# Nanobody design against a gammaproteobacterial DNA transformation protein

The target belongs to the group of DNA transformation protein and related proteins from Gammaproteobacteria.

Target sequence, possibly a single domain: MTASASQKDQDLLELRNLGMASVNILRAIGINTYQDLAQVGAVEAYRRIKARGIHVSKVMLYALQGALMDVHWNDLSPSLKAQLVAEAESPAVSAVEAQ

Starting nanobody, numbered sequentially along the chain: QVQLQESGGGLVQPGGSLRLSCAASGFTSSNKAMYWVRQAPEKGLEWVSTIRVDLGIAYYKDSVKGRFTVSRDNAKNTLYLQMNSLKPEDAAQYYCAKRKYSGYDDGPSSYENIYRGQGTQVTVSS

Folding the sequences together gives this model.
């Protein structure tokens, strides 16, 4: 049975903070489900979006993290927002060692 | 009908532990996230922890990391919050919660469109 486009996107479209435009961006970088986003992480997903030349603000970074946590992006604590920005702006650190 | 019922609150001394339980039933939403929020006197609701119940992935407010653990029994519709090393700042009415609506929500507060129970009181005093 072929899933419809809405069913294909359903897991991401169920997430807080993420509308169709955000879901389409995530799909373009190979993130199709909550599990994909959680495995990649908000910071790395944000980096990949920007690496593709797609213009997004830091609100997208907060939106991705809030989607994982089911928290509105504007309700993230100031310390968490600062941590996310610092991580996103640091030089790339090697990915988590696969264990 | 969606029902959430928190229990396990009580009075403890600083440094003590409590385990909160949340009995959940009636969900038909595909949204897999559940969370704990709390409300101190004269304050708004504050997010504490989220668990993605289908994957067991959890997130915590910075001030409770390493002290609180959220979990769910896969065979039950029960969410737990294990609270260790409790501080006076943790005193609050605690609620387990789930979003009423799936999808994009651009409301001004995460906590206006949630199911939650009546809450359970956690008091930390010497």
């Amino acid at each position: 049975m072929t899933a419809s486009a809405s069913q294909k996107d359903q897991d991401l479209l169920e997430l807080r903070n993420l509308g169709m435009a955000s879901v389409n961006i995530l799909r373009a970088i190979g993130i199709n489900t909550y599990q994909d986003l959680a495995q990649v992480g908000a910071v790395e997903a944000y980096r990949r979006i920007k690496a593709r030349g797609i213009h997004v603000s830091k609100v997208m970074l907060y939106a991705l993290q809030g989607a994982l946590m089911d928290v509105h992006w504007n309700d993230l604590s100031p310390s968490l927002k600062a941590q996310l920005v610092a991580e996103a702006e640091s030089p790339a650190v090697s990915a988590v060692e696969a264990q | 009908q969606v029902q959430l019922q928190e229990s396990g609150g009580g009075l403890v001394q600083p440094g003590g532990s409590l385990r909160l339980s949340c009995a959940a039933s009636g969900f038909t939403s595909s949204n897999k996230a559940m969370y704990w929020v709390r409300q101190a006197p004269e304050k708004g609701l504050e997010w504490v922890s989220t668990i993605r119940v289908d994957l067991g992935i959890a997130y915590y407010k910075d001030s409770v990391k390493g002290r609180f653990t959220v979990s769910r029994d896969n065979a039950k519709n029960t969410l737990y919050l294990q609270m260790n090393s409790l501080k006076p700042e943790d005193a609050a009415q605690y609620y387990c919660a789930k979003r009423k609506y799936s999808g994009y929500d651009d409301g001004p507060s995460s906590y206006e469109n949630i199911y939650r129970g009546q809450g359970t009181q956690v008091t930390v005093s010497s």

All structures and outcomes here are computed predictions, not experimental measurements.

## 1. Tyr59Asp + Asp106Asn

In this binder, Tyr59Asp + Asp106Asn greatly reduces predicted binding. The binder's Tyr59, in CDR2, rests against target Leu68 and Met69, while its Asp106, in CDR3, only grazes target His72. The variant has no reliable pose. Placing a carboxylate on a hydrophobic patch is a plausible cause, but the two swaps cannot be separated. The starting design remains the running best.

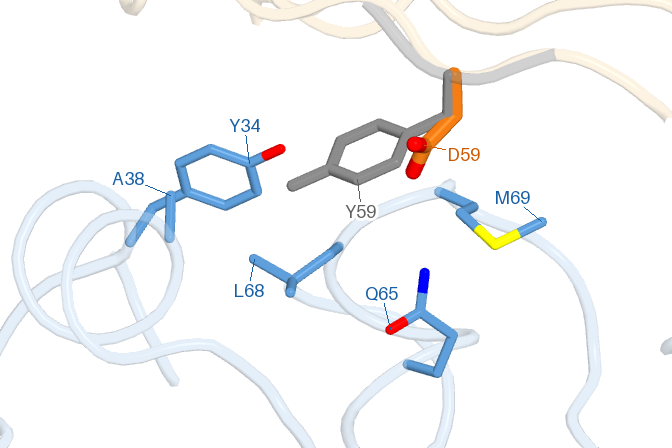
Tyr59Asp overlaid on the earlier pose, with the old side chain gray, the new one orange, and target Tyr34, Ala38, Gln65, Leu68 and Met69 blue. These views use one predicted model apiece and draw its polar contacts as dashes; the discussion ignores those that don't recur across predictions.

## 2. Leu55Tyr

Summary for Leu55Tyr: a predicted setback. In CDR2, Leu55 lies against target Tyr34 and Gln35. Tyrosine keeps the Tyr34 contact and trades Gln35 for packing and a hydrogen bond with target Gln10. Elsewhere, binder Asp105 gains a salt bridge to target Arg16, while binder Ser102 loses its hydrogen bond to target Glu14. The gains apparently fail to repay the losses, so leucine stays.

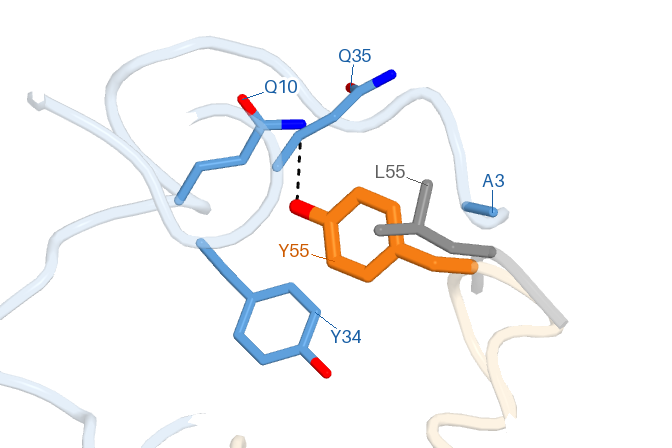
Leu55Tyr with target Ala3, Gln10, Tyr34 and Gln35.

## 3. Gly103Tyr

The Gly103Tyr variant is predicted to underperform the running best by a wide margin. Gly103, in CDR3, makes a backbone-to-backbone hydrogen bond with target Glu14, and with tyrosine the binder cannot be placed with confidence. Glycine may allow a close approach or a backbone shape that a bulky residue prevents, and it is retained.

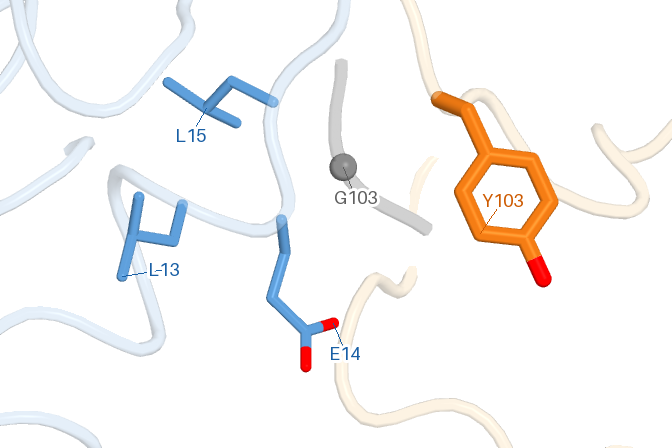
Gly103Tyr overlaid on the earlier pose, with target Leu13, Glu14 and Leu15.

## 4. Tyr59Arg

Relative to the running best, Tyr59Arg is expected to bind far worse. No dependable pose emerges once the ring that covers target Leu68 and Met69 is replaced, and the swap is dropped. Both designs with a charge at binder position 59 fare badly, which suggests that this patch prefers an uncharged, hydrophobic partner.

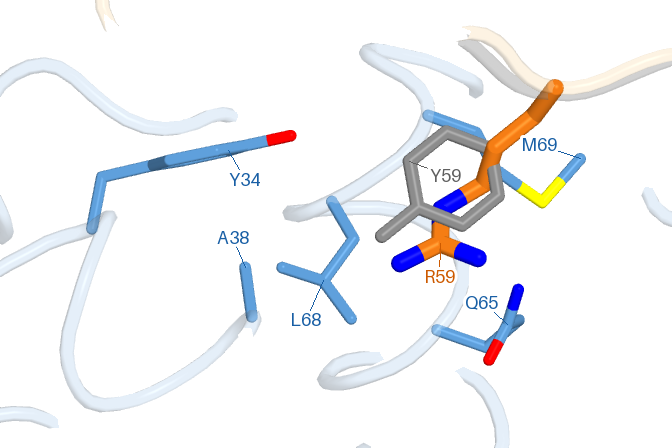
Tyr59Arg overlaid on the earlier pose, with target Tyr34, Ala38, Gln65, Leu68 and Met69.

## 5. Tyr104Arg

In this binder, Tyr104Arg does not appreciably alter predicted binding. Tyr104, in CDR3, lies along the target loop of Asn17, Leu18 and Gly19, and arginine covers the same residues. This contact does not seem to require an aromatic ring. With nothing gained, the running best keeps tyrosine.

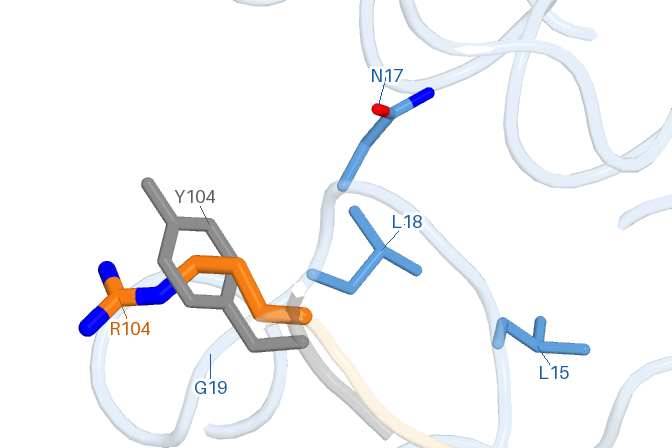
Tyr104Arg with target Leu15, Asn17, Leu18 and Gly19.

## 6. Arg52Met

Summary for Arg52Met: a large predicted setback. Arg52, in CDR2, leans on target Tyr34, whereas the methionine variant has no trustworthy pose. Methionine is also long and flexible, but lacks the charged guanidinium group that can stack on rings and donate hydrogen bonds. Length alone appears insufficient, and arginine stays.

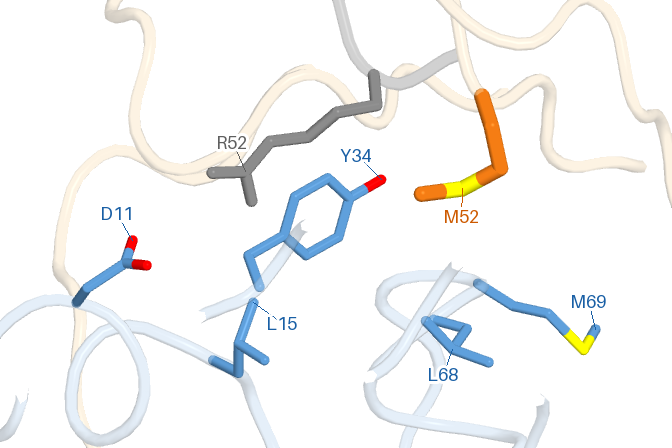
Arg52Met with target Asp11, Leu15, Tyr34, Leu68 and Met69.

## 7. Ser110Trp

The Ser110Trp variant's modelled binding falls below that of the running best. Ser110, in CDR3, hydrogen-bonds to target Arg16 and Asp75 through both backbone and side chain, and also to the backbone of target His72. Tryptophan merely brushes Arg16 and Asp75, probably because it is too large for this polar site. As in design 2, binder Asp105 pairs with target Arg16 and binder Ser102 lets go of target Glu14. Serine is kept.

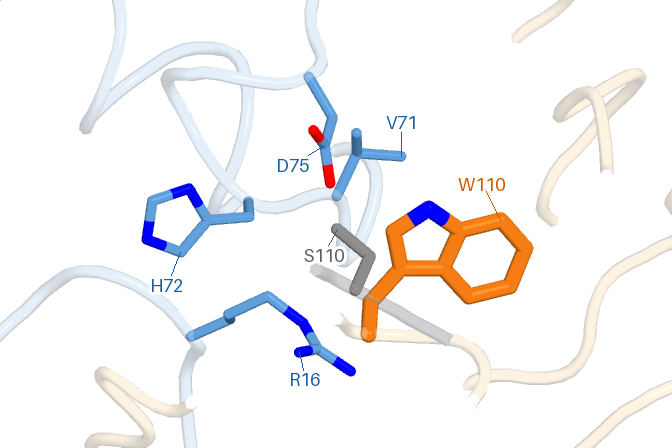
Ser110Trp with target Arg16, Val71, His72 and Asp75.

## 8. Ala33Lys + Ser110His

Relative to the running best, Ala33Lys + Ser110His is predicted to bind far worse. Ala33, in CDR1, sits against target Asp70. Lysine might seem a natural partner for that acid, yet the variant's placement is uncertain. Lysine may crowd the site, histidine may break the hydrogen bonds of binder Ser110, or both. Neither swap is carried forward.

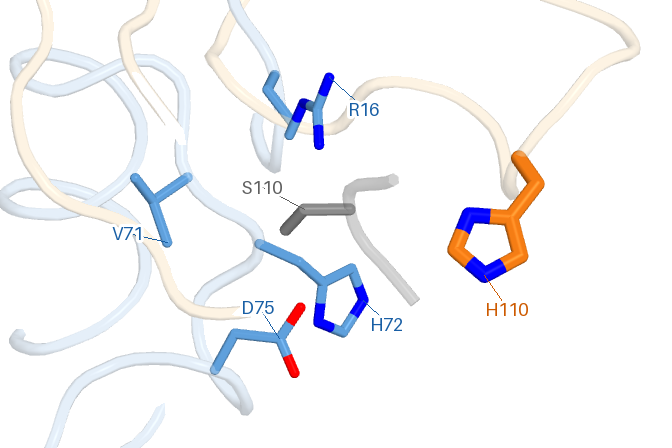
Ser110His overlaid on the earlier pose, with target Arg16, Val71, His72 and Asp75.

## 9. Arg52Leu + Arg99Tyr

In this binder, Arg52Leu + Arg99Tyr sharply reduces computed binding. Arg99, in CDR3, forms a salt bridge with target Asp70, hydrogen-bonds to the backbone of target Glu14, and lies against target Arg16 despite their like charges. Tyrosine cannot supply that salt bridge, and leucine removes the guanidinium from the binder residue beside target Tyr34. No reliable pose results, and each swap's share of the loss is unknown. Both arginines stay.

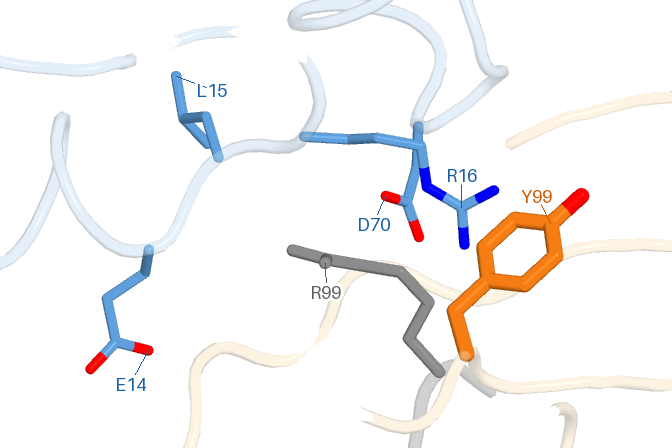
Arg99Tyr overlaid on the earlier pose, with target Glu14, Leu15, Arg16 and Asp70.

## 10. Arg52Glu

Summary for Arg52Glu: a severe setback in predicted binding. Glutamate shortens the side chain that meets target Tyr34 and reverses its charge, leaving no well-defined complex. Since neutral methionine also fares badly, the loss of arginine is a simpler explanation than the arrival of an acid. The swap is discarded.

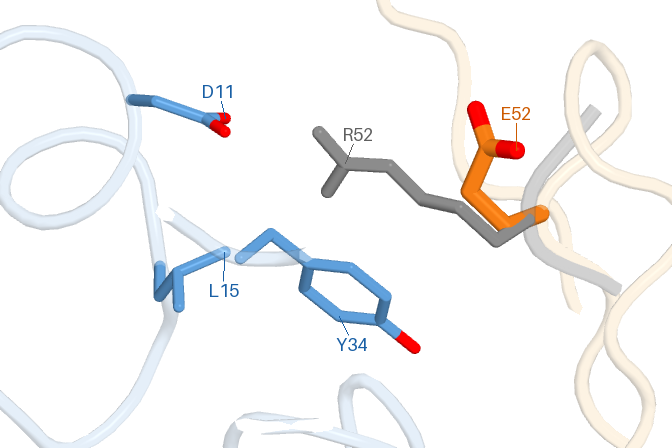
Arg52Glu overlaid on the earlier pose, with target Asp11, Leu15 and Tyr34.

## 11. Arg52Gln

The Arg52Gln variant's predicted binding falls far short of the running best. Glutamine can donate hydrogen bonds, but has neither the reach nor the charge that arginine brings to target Tyr34, and again no convincing pose appears. Hydrophobic, acidic and neutral polar replacements all do poorly, pointing to a specific need for arginine, which is retained.

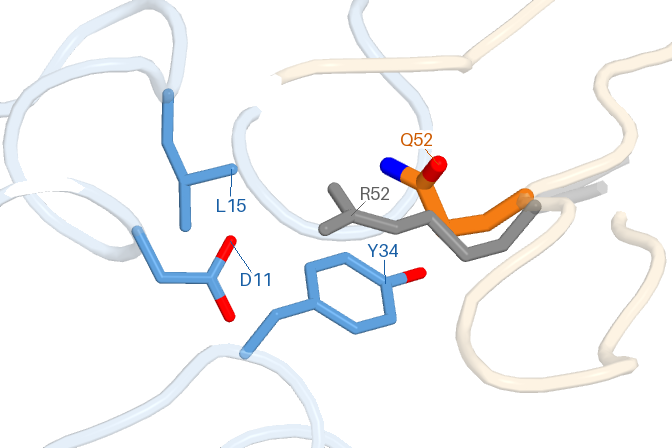
Arg52Gln overlaid on the earlier pose, with target Asp11, Leu15 and Tyr34.

## 12. Ser109Asn

Relative to the running best, Ser109Asn is expected to bind much worse. Ser109, in CDR3, makes only glancing contact with target Asp75, yet the variant cannot be positioned reliably. The contacts do not explain so large a loss, though a disturbance of neighboring binder Ser110 is possible. Serine stays.

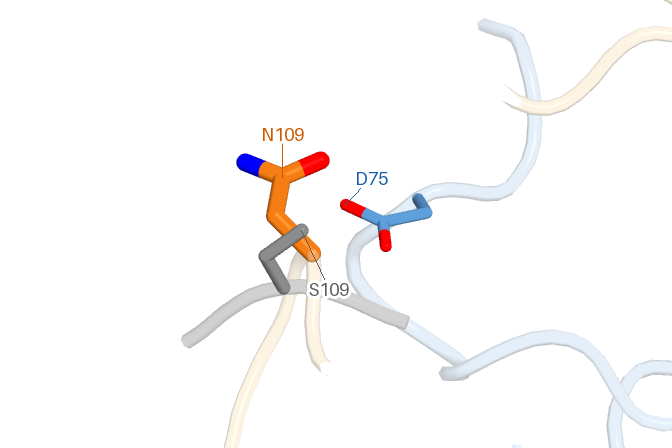
Ser109Asn with target Asp75.

## 13. Ser30Arg

In this binder, Ser30Arg boosts predicted binding. Ser30, in CDR1, hydrogen-bonds to target Glu14. Arginine gives up that bond and lies against target Lys8, bringing like charges close. The added packing may outweigh the repulsion, and the acidic residues in this stretch of the target may soften it. This design becomes the running best.

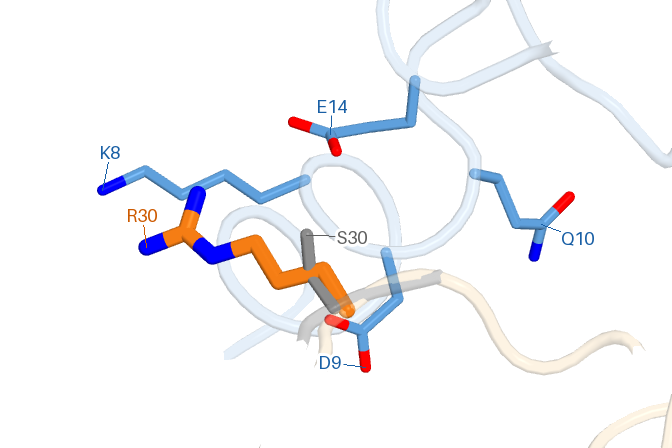
Ser30Arg with target Lys8, Asp9, Gln10 and Glu14.

## 14. Pro108Gly + Tyr111Phe

Summary for Pro108Gly + Tyr111Phe: a predicted improvement. Both positions are in CDR3. Residue 108 only skims target His72 before and after, and residue 111 has no persistent target contact in either form, so contacts do not account for the gain. A freer backbone or the loss of a hydroxyl could help the loop settle, but neither swap can be credited alone. Both join Arg30 in the running best.

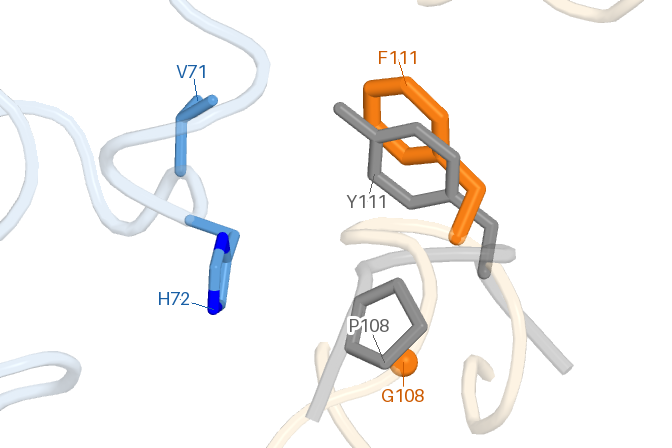
Pro108Gly + Tyr111Phe with target Val71 and His72.

## 15. Ala33Ser

The Ala33Ser variant outperforms the running best in modelled binding. Like alanine, serine at this CDR1 position sits against target Asp70, with no new hydrogen bond of its own evident. A small polar group may suit the carboxylate better than a methyl does, while adding little bulk. The swap is carried forward.

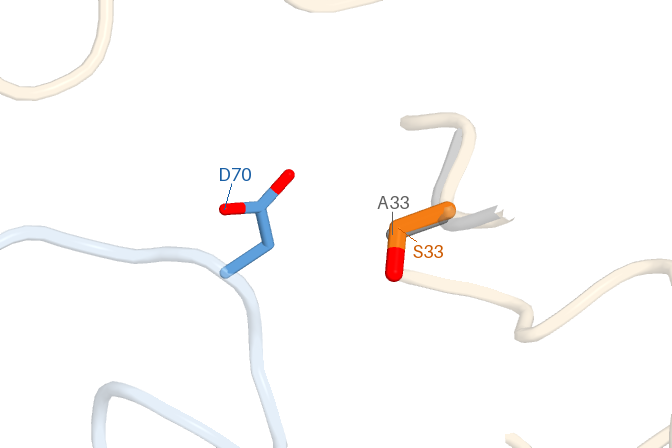
Ala33Ser with target Asp70.

## 16. Tyr104Ser

Relative to the running best, Tyr104Ser is predicted to bind about the same. Where tyrosine covers target Asn17, Leu18 and Gly19, serine packs against Leu18 alone but adds a backbone-to-backbone hydrogen bond with Asn17. Binder Arg30, which in the running best now forms a salt bridge with target Glu14, loses it and comes near the like charge of target Lys8. These changes may roughly cancel, and tyrosine stays.

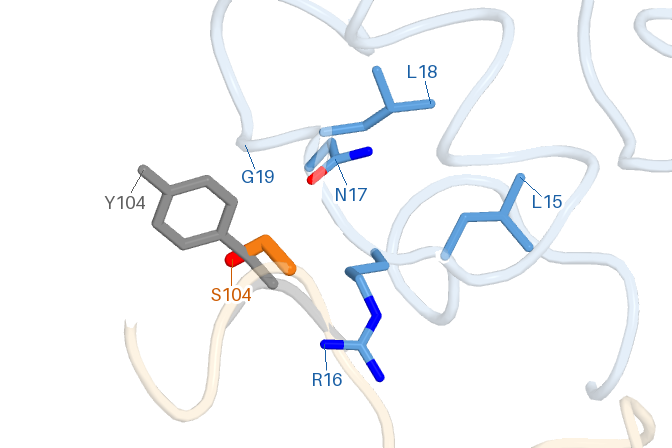
Tyr104Ser with target Leu15, Arg16, Asn17, Leu18 and Gly19.

## What this target wants from a binder

The best design overall is design 15, carrying Ser30Arg + Ala33Ser + Pro108Gly + Tyr111Phe. It is predicted to bind far better than the start, with a confidently modelled interface.

Final sequence: QVQLQESGGGLVQPGGSLRLSCAASGFTSRNKSMYWVRQAPEKGLEWVSTIRVDLGIAYYKDSVKGRFTVSRDNAKNTLYLQMNSLKPEDAAQYYCAKRKYSGYDDGGSSFENIYRGQGTQVTVSS

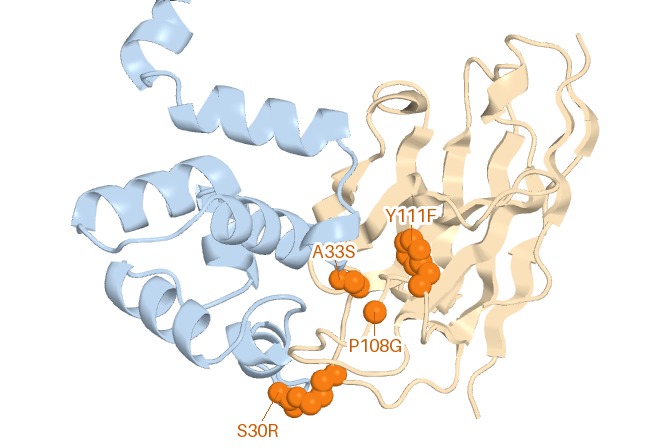
The whole final complex, with the target pale blue, the binder pale orange and the side chains that differ from the start as orange spheres.

The predictions favor hydrophobic cover for target Leu68, Met69 and Val71, supplied by binder Trp47, Thr50 and Tyr59. Beside target Tyr34, they favor leucine over tyrosine at binder position 55, and arginine at 52. In the final complex that arginine also hydrogen-bonds to the backbone of target Asp9, which forms a salt bridge with binder Lys32.

Around target Arg16, Asp70 and Asp75, the favored partners are polar. Binder Arg99 pairs with target Asp70, supported by hydrogen bonds from binder Asn31 and Tyr35, while small serines suit binder positions 33 and 110. Target Glu14 is held by binder Arg30, Ser102 and the backbone of Gly103.

Binder position 104 tolerates very different side chains, and Gly108 with Phe111 is favored as a pair despite little direct contact. The predictions argue against a charge at 59, replacing Arg52, and bulk at 103 or 110. They also favor keeping Ser109, a reminder that a residue with little target contact is not necessarily free to change.